The target is the bacterial phosphate regulon transcriptional regulatory protein PhoB (SphR).

Target sequence: MKKLGKTILIIEDEKPLLELLSSKLQFEGFDTTLADNGKDALQIALEKHPDLILLDIIIPQMDGITMLKQLRKDEWGQSVPVIVLTNLSSGETVVAAEESGVRDFLTKTDWKVSELVDKIKNALNIRTEDELAV

Starting nanobody, numbered sequentially along the chain: QVQLVESGGGLVQPGGSLRLSCAASGSVASMLIVGWYRQAPGEQRESVASMASESNIKYADSVKGRFTISRDNAKNTVALQMNSLKPEDTAVYYCHAIIEVGGRIRQYWGQGTQVTVSS

Backbone model:
Amino acid sequence: MKKLGKTILIIEDEKPLLELLSSKLQFEGFDTTLADNGKDALQIALEKHPDLILLDIIIPQMDGITMLKQLRKDEWGQSVPVIVLTNLSSGETVVAAEESGVRDFLTKTDWKVSELVDKIKNALNIRTEDELAV
Amino acid sequence: QVQLVESGGGLVQPGGSLRLSCAASGSVASMLIVGWYRQAPGEQRESVASMASESNIKYADSVKGRFTISRDNAKNTVALQMNSLKPEDTAVYYCHAIIEVGGRIRQYWGQGTQVTVSS
Repeated sequence: MKKLGKTILIIEDEKPLLELLSSKLQFEGFDTTLADNGKDALQIALEKHPDLILLDIIIPQMDGITMLKQLRKDEWGQSVPVIVLTNLSSGETVVAAEESGVRDFLTKTDWKVSELVDKIKNALNIRTEDELAV
Repeated sequence: QVQLVESGGGLVQPGGSLRLSCAASGSVASMLIVGWYRQAPGEQRESVASMASESNIKYADSVKGRFTISRDNAKNTVALQMNSLKPEDTAVYYCHAIIEVGGRIRQYWGQGTQVTVSS
């Protein structure tokens, strides 16, 4: 089995996109946990302590910026890596996410699986096979 | 280079039916996810139906049992059968697709078609 031993919490309210992201990351060897609203997502994150959170800011029950701010108040949640799914027109949202320690963004409307996987591996300090072999 | 064009909107009485169609043109390699969204005046755009496969379909609660999404991959078309229409279904309906080309995943939107349900 090609497992990396890392769990990614994916937070996205559009079920087909949520499952597409999950399927692509599972193929790359990650475990995934899914949430489709901010309230459940925060509870799952604080309960299960995923290694990384992939967060769509625009979600029901609790918006992603509010969820992120609450997450960062938790002792564990202060440092968990977060990658934000964004639309390019969300400049104010990007600033708010950066103020909560988010450094990595994925453009929802145009992305590659390899780019997402690289962002996740870098955030988790997982060295690539090329870096280890040479 | 992908365009989505909707058709089939119009005026219909409450309880009536409409079938919306969306044709994708251009260099379409793989439609991963197809869907329909709607926006009523003064409202946010909302998902109505989305489909990755015949076993992976989501409907908005307000349309379950009344609307059916389908796709024809050979023709690159998506349809929404709308039955038992209510005045609350009045909106501009948009076709949406997530398409993979050359390892890159992109979203596309149609320009919309008006559906009006009125006595």

All structures here, and all verdicts on whether binding rises, falls or holds, are computed rather than measured.

The first step replaces Arg104 in the binder's CDR3 with Tyr. The arginine lies against the target's Asp110 and Lys112 and forms salt bridges with Asp110 and Glu115. The variant is expected to be a much weaker binder than the starting design. It cannot be placed reliably on the target. Losing the salt bridges may contribute, with tyrosine apparently offering too little in return.

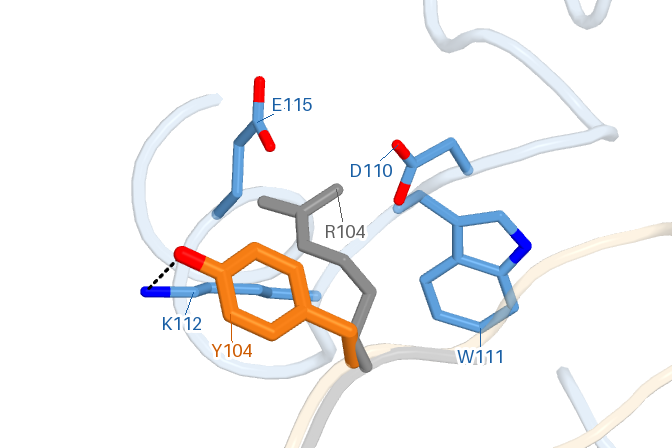
Arg104 to Tyr beside target Asp110, Trp111, Lys112 and Glu115, with the old side chain gray, the new one orange and target residues blue. These views use one predicted model apiece and draw its polar contacts as dashes; the text counts only contacts that most of the models share.

Next, Gly102 in CDR3, which only grazes the target's Lys112, becomes Asp. A weaker binder is expected, and no dependable binding geometry emerges. So faint a contact explains little, but the loop may need glycine's backbone freedom.

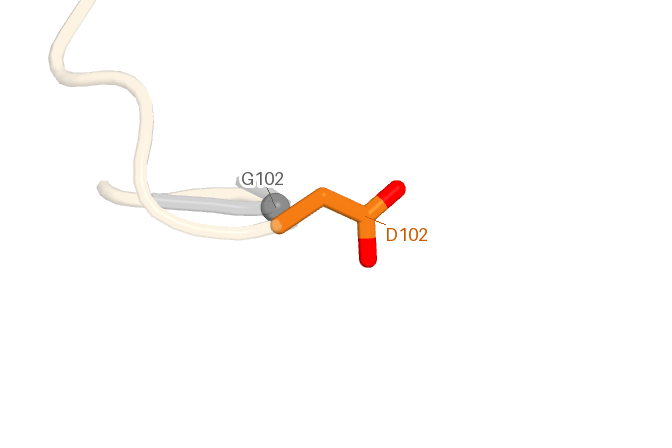
Gly102 to Asp, with no target residue near enough to be drawn.

Two replacements follow together: Leu32 to Val in CDR1, where the leucine rests on the target's Leu20, and Arg104 to Lys, at the salt bridges to Asp110 and Glu115. The pair is expected to make a much weaker binder, with an uncertain position on the target. Both side chains lose reach, but this step cannot separate their effects.

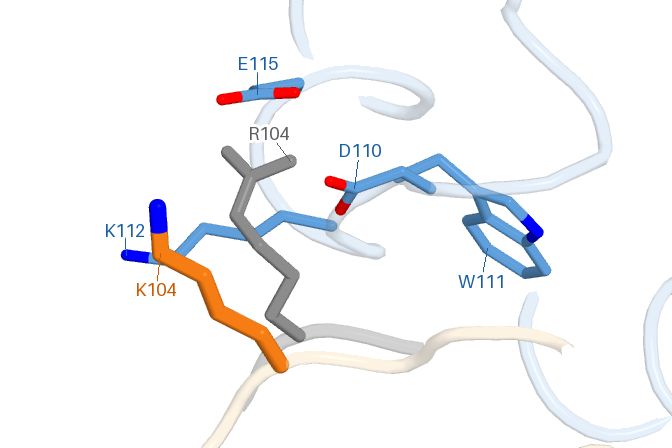
Arg104 to Lys, laid onto the earlier design's pose, with target Asp110, Trp111, Lys112 and Glu115.

Leu32 to Phe alters only the hydrophobic contact with the target's Leu20. This design is expected to be a far weaker binder, and its placement is unresolved. Phenylalanine is also nonpolar, so the likely difficulty is fitting a large, flat ring against the target helix.

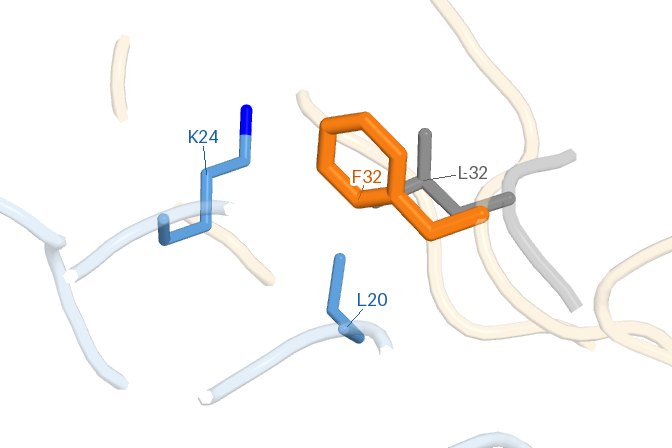
Leu32 to Phe near target Leu20 and Lys24.

The following step combines Asn56 to His in CDR2 with Arg104 to Tyr. The asparagine just brushes the target's Glu19, while the arginine pairs with Asp110 and Glu115. The expected result is a much weaker binder, with no trustworthy model of the complex. Tyr104 does comparable damage alone, so little can be learned about the histidine.

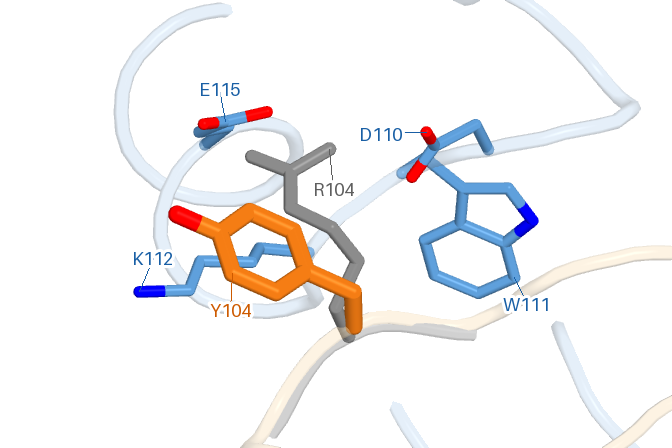
Arg104 to Tyr, superimposed on the earlier design's pose, with target Asp110, Trp111, Lys112 and Glu115.

Leu32 to Gly is then paired with Ile105 to Ser in CDR3. Leu32 meets the target's Leu20, and Ile105 lies against the target's Trp111, to which it also makes a backbone hydrogen bond. A far weaker binder is expected, and the variant finds no clear position. Stripping two hydrophobic contacts is a plausible cause, though their shares are unknown.

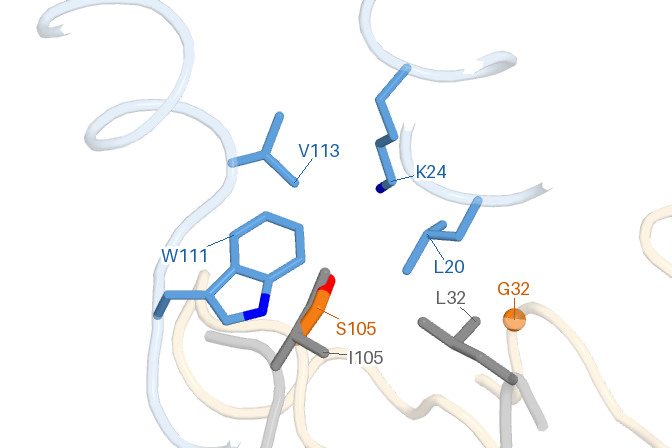
Leu32 to Gly and Ile105 to Ser, with target Leu20, Lys24, Trp111 and Val113.

Arg104 to Lys now comes alone, at the contact with the target's Asp110, Lys112 and Glu115. It is expected to give a much weaker binder, again without a reliable placement. Positive charge is evidently not enough, and arginine's broad, flat guanidinium group may cover this surface better than lysine's small tip. This replacement could also account for the earlier loss alongside Val32.

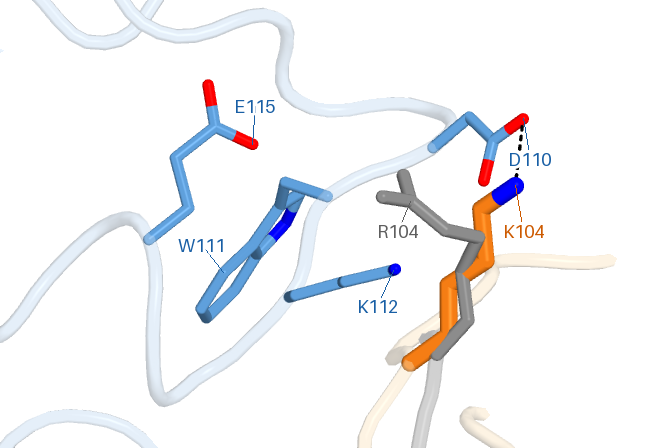
Arg104 to Lys beside target Asp110, Trp111, Lys112 and Glu115.

Asn56 to Thr changes the CDR2 residue that skims the target's Glu19. The variant is expected to be a stronger binder and becomes the working design. Thr56 sits against the target's Lys15, Pro16 and Glu19, and the binder's Ala52 gains contact with Pro16. The compact, branched side chain may help CDR2 settle against the start of this helix.

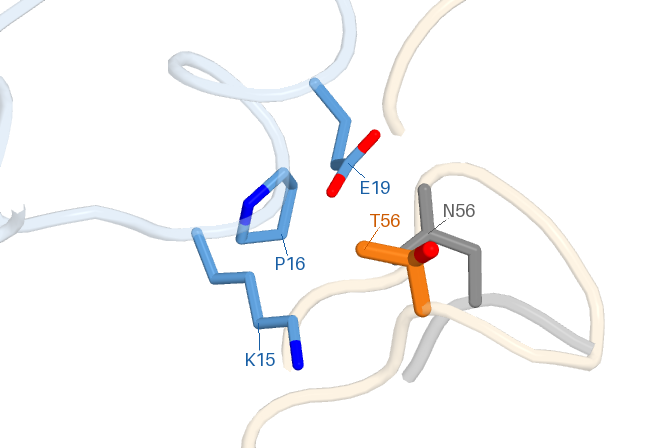
Asn56 to Thr with target Lys15, Pro16 and Glu19.

On that background, Ser50 in CDR2, in marginal contact with the target's Glu14 and Pro16, becomes Gln. The design is expected to be an equally good binder, more or less, and Ser50 stays. The glutamine makes no lasting contact with the target, which suggests that its extra length goes unused.

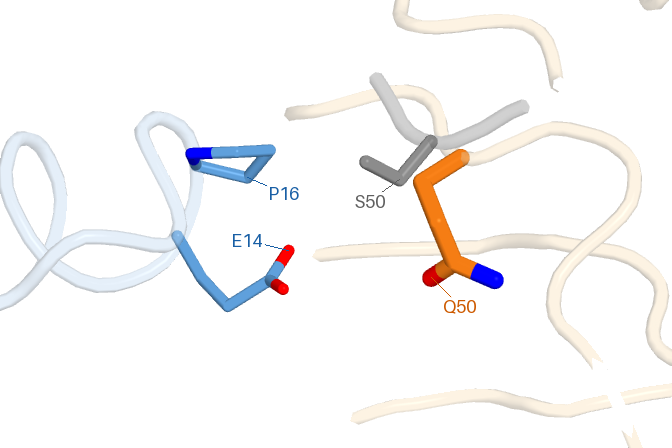
Ser50 to Gln near target Glu14 and Pro16.

Lys58 to Phe replaces a CDR2 residue that, in the working design, forms a salt bridge with the target's Glu14. A stronger binder is expected, and Phe58 is carried forward with Thr56. The ring lies across the target's Asp13, Glu14 and Pro16. The binder's framework residues Tyr37 and Ser47 now hydrogen-bond to Glu14, with Ser47 also fitting closely against it. The broader contact and the new partners for this carboxylate probably outweigh the lost salt bridge.

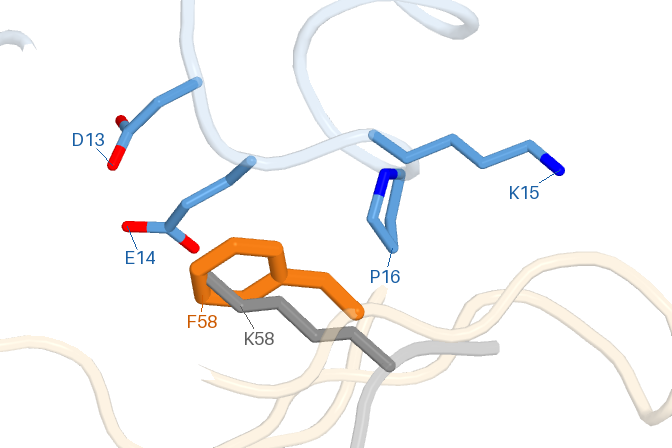
Lys58 to Phe with target Asp13, Glu14, Lys15 and Pro16.

Ala52 to Trp in CDR2 arrives together with Arg104 to Leu. Ala52 touches the target's Pro16. Arg104 now spans the target's Asp110, Trp111 and Lys112, pairing with Asp110 but sitting close to the like charge of Lys112. The combination is expected to be a far weaker binder and cannot be positioned with confidence. Tryptophan may crowd the helix, leucine may cover too little of the loop, or both.

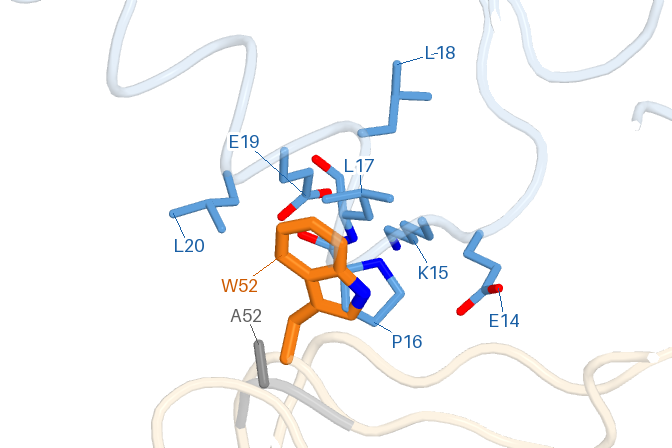
Ala52 to Trp, laid onto the earlier design's pose, with target residues Glu14 through Leu20.

The next replacements are Ser50 to Asn and, in CDR3, Gly103 to Ala. In the working design, Ser50 hydrogen-bonds to the target's Glu14, and Gly103 makes a backbone hydrogen bond with the target's Val113. The variant is expected to be a binder of about the same strength and is not kept. Both bonds give way, as Asn50 meets Pro16 and Ala103 meets Lys112. Elsewhere, the binder's Ile98 reaches Leu20, and Arg104 gains bonds to Glu115 and the Asp110 backbone, while Ile33 leaves Leu17 and Ser47 leaves Glu14. Gains and losses seem to cancel.

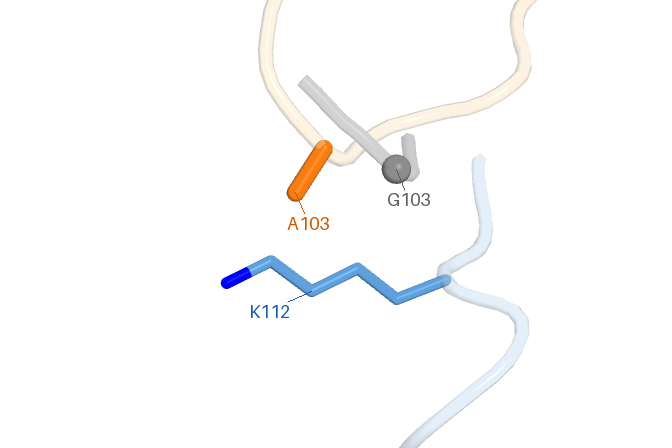
Gly103 to Ala beside target Lys112.

Thr56 then returns to Asn while Arg104 becomes Trp. Thr56 touches the target's Lys15, Pro16 and Glu19, hydrogen-bonding to the last. Arg104 covers Asp110, Trp111 and Lys112, with a salt bridge to Asp110. This pair is expected to be a stronger binder and becomes the working design, retaining Phe58.

Asn56 keeps the Lys15 and Pro16 contacts and the Glu19 hydrogen bond. Trp104 covers the same three residues as arginine, although the salt bridge goes and the binder's Gln107 loses its backbone hydrogen bond to Thr109. The broad indole may preserve coverage while removing repulsion from Lys112. Neither replacement is tested alone on this background, so neither can take the credit. Tyr104 was tried only before Phe58 was present, so the two rings are not directly comparable.

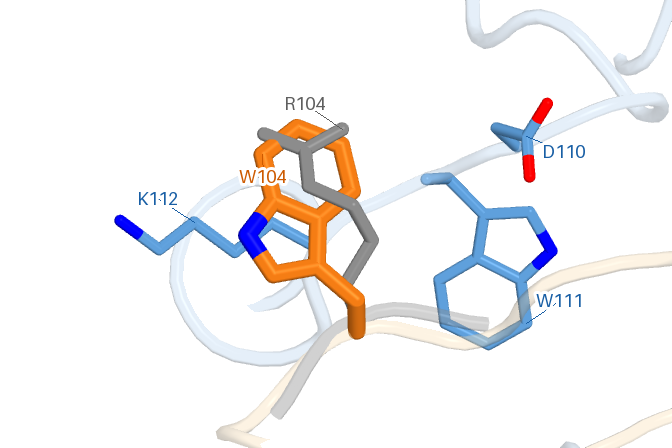
Arg104 to Trp with target Asp110, Trp111 and Lys112.

Arg106 to Gly removes a CDR3 side chain that lies against the target's Asp110 and forms a salt bridge with it. The result is expected to be a weaker binder than the working design. Gly106 hardly reaches Thr109 and Asp110, though the binder's Gln107 recovers its backbone bond to Thr109. That probably cannot repay the loss of the remaining salt bridge to Asp110.

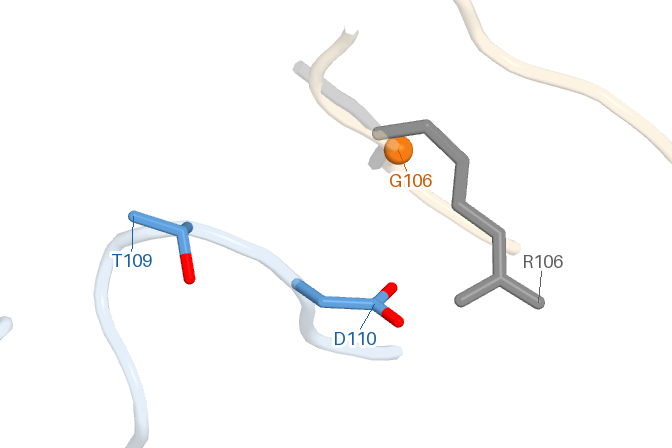
Arg106 to Gly near target Thr109 and Asp110.

Ile105 to Phe enlarges a residue that contacts the target's Trp111 and Val113 and bonds to the Trp111 backbone. A weaker binder is expected, so Ile105 stays. Phenylalanine keeps these interactions and also reaches Leu20 and Lys24. The contacts do not explain the decline, though the ring may fit less comfortably between helix and loop.

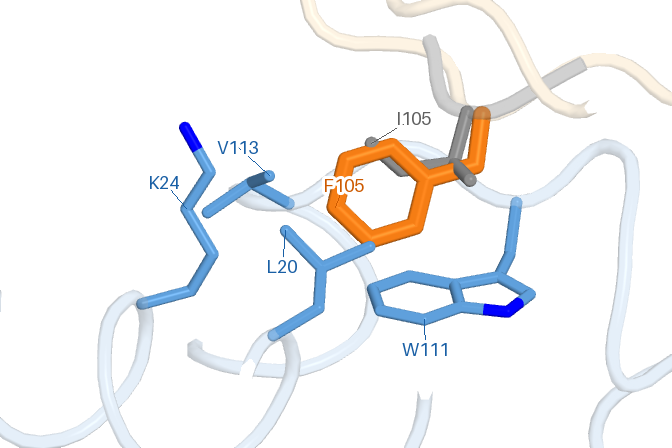
Ile105 to Phe with target Leu20, Lys24, Trp111 and Val113.

The best design overall differs from the start by Lys58 to Phe and Arg104 to Trp. It is expected to be a much stronger binder than the starting nanobody, with moderate confidence in the modelled interface.

Final sequence: QVQLVESGGGLVQPGGSLRLSCAASGSVASMLIVGWYRQAPGEQRESVASMASESNIFYADSVKGRFTISRDNAKNTVALQMNSLKPEDTAVYYCHAIIEVGGWIRQYWGQGTQVTVSS

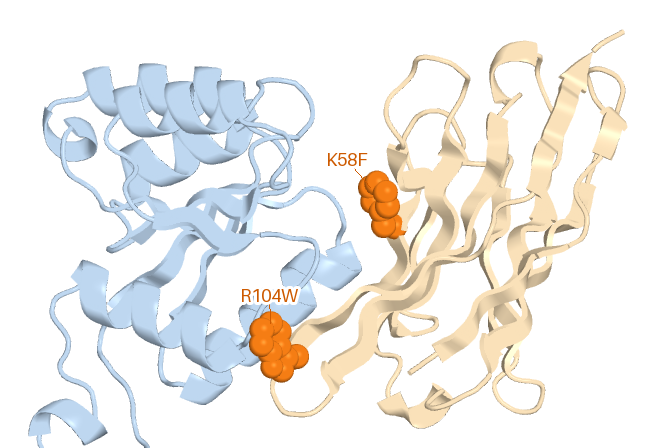
The final complex, with the target pale blue, the binder pale orange and side chains that differ from the start as orange spheres.

The predictions favor a binder that holds two patches of PhoB. On the stretch from Asp13 to Lys24, the binder's aliphatic Leu32 and Ile33 cover Leu20, with Ile33 also reaching Pro16 and Leu17, and an aromatic ring at 58 covers Asp13, Glu14 and Pro16. Polar partners surround them: Tyr37 and Ser47 for Glu14, Asn or Thr at 56 for Glu19, and Glu100 for Lys24. Of these, only position 56 was varied.

On the target's stretch from Lys108 to Val113, the predictions favor backbone hydrogen bonds from the binder's Gly103, Ile105 and Gln107. They also favor a broad side chain at 104 (Trp in the best design), Ile at 105, and Arg at 106 to pair with Asp110.

They disfavor Phe at 32 or 105, Asp at 102, Gly at 106 and, at least in the starting background, Lys or Tyr at 104. Shrinking 32 and 105 together, or pairing Trp52 with Leu104, also fares poorly, while longer polar side chains at 50 bring no predicted gain.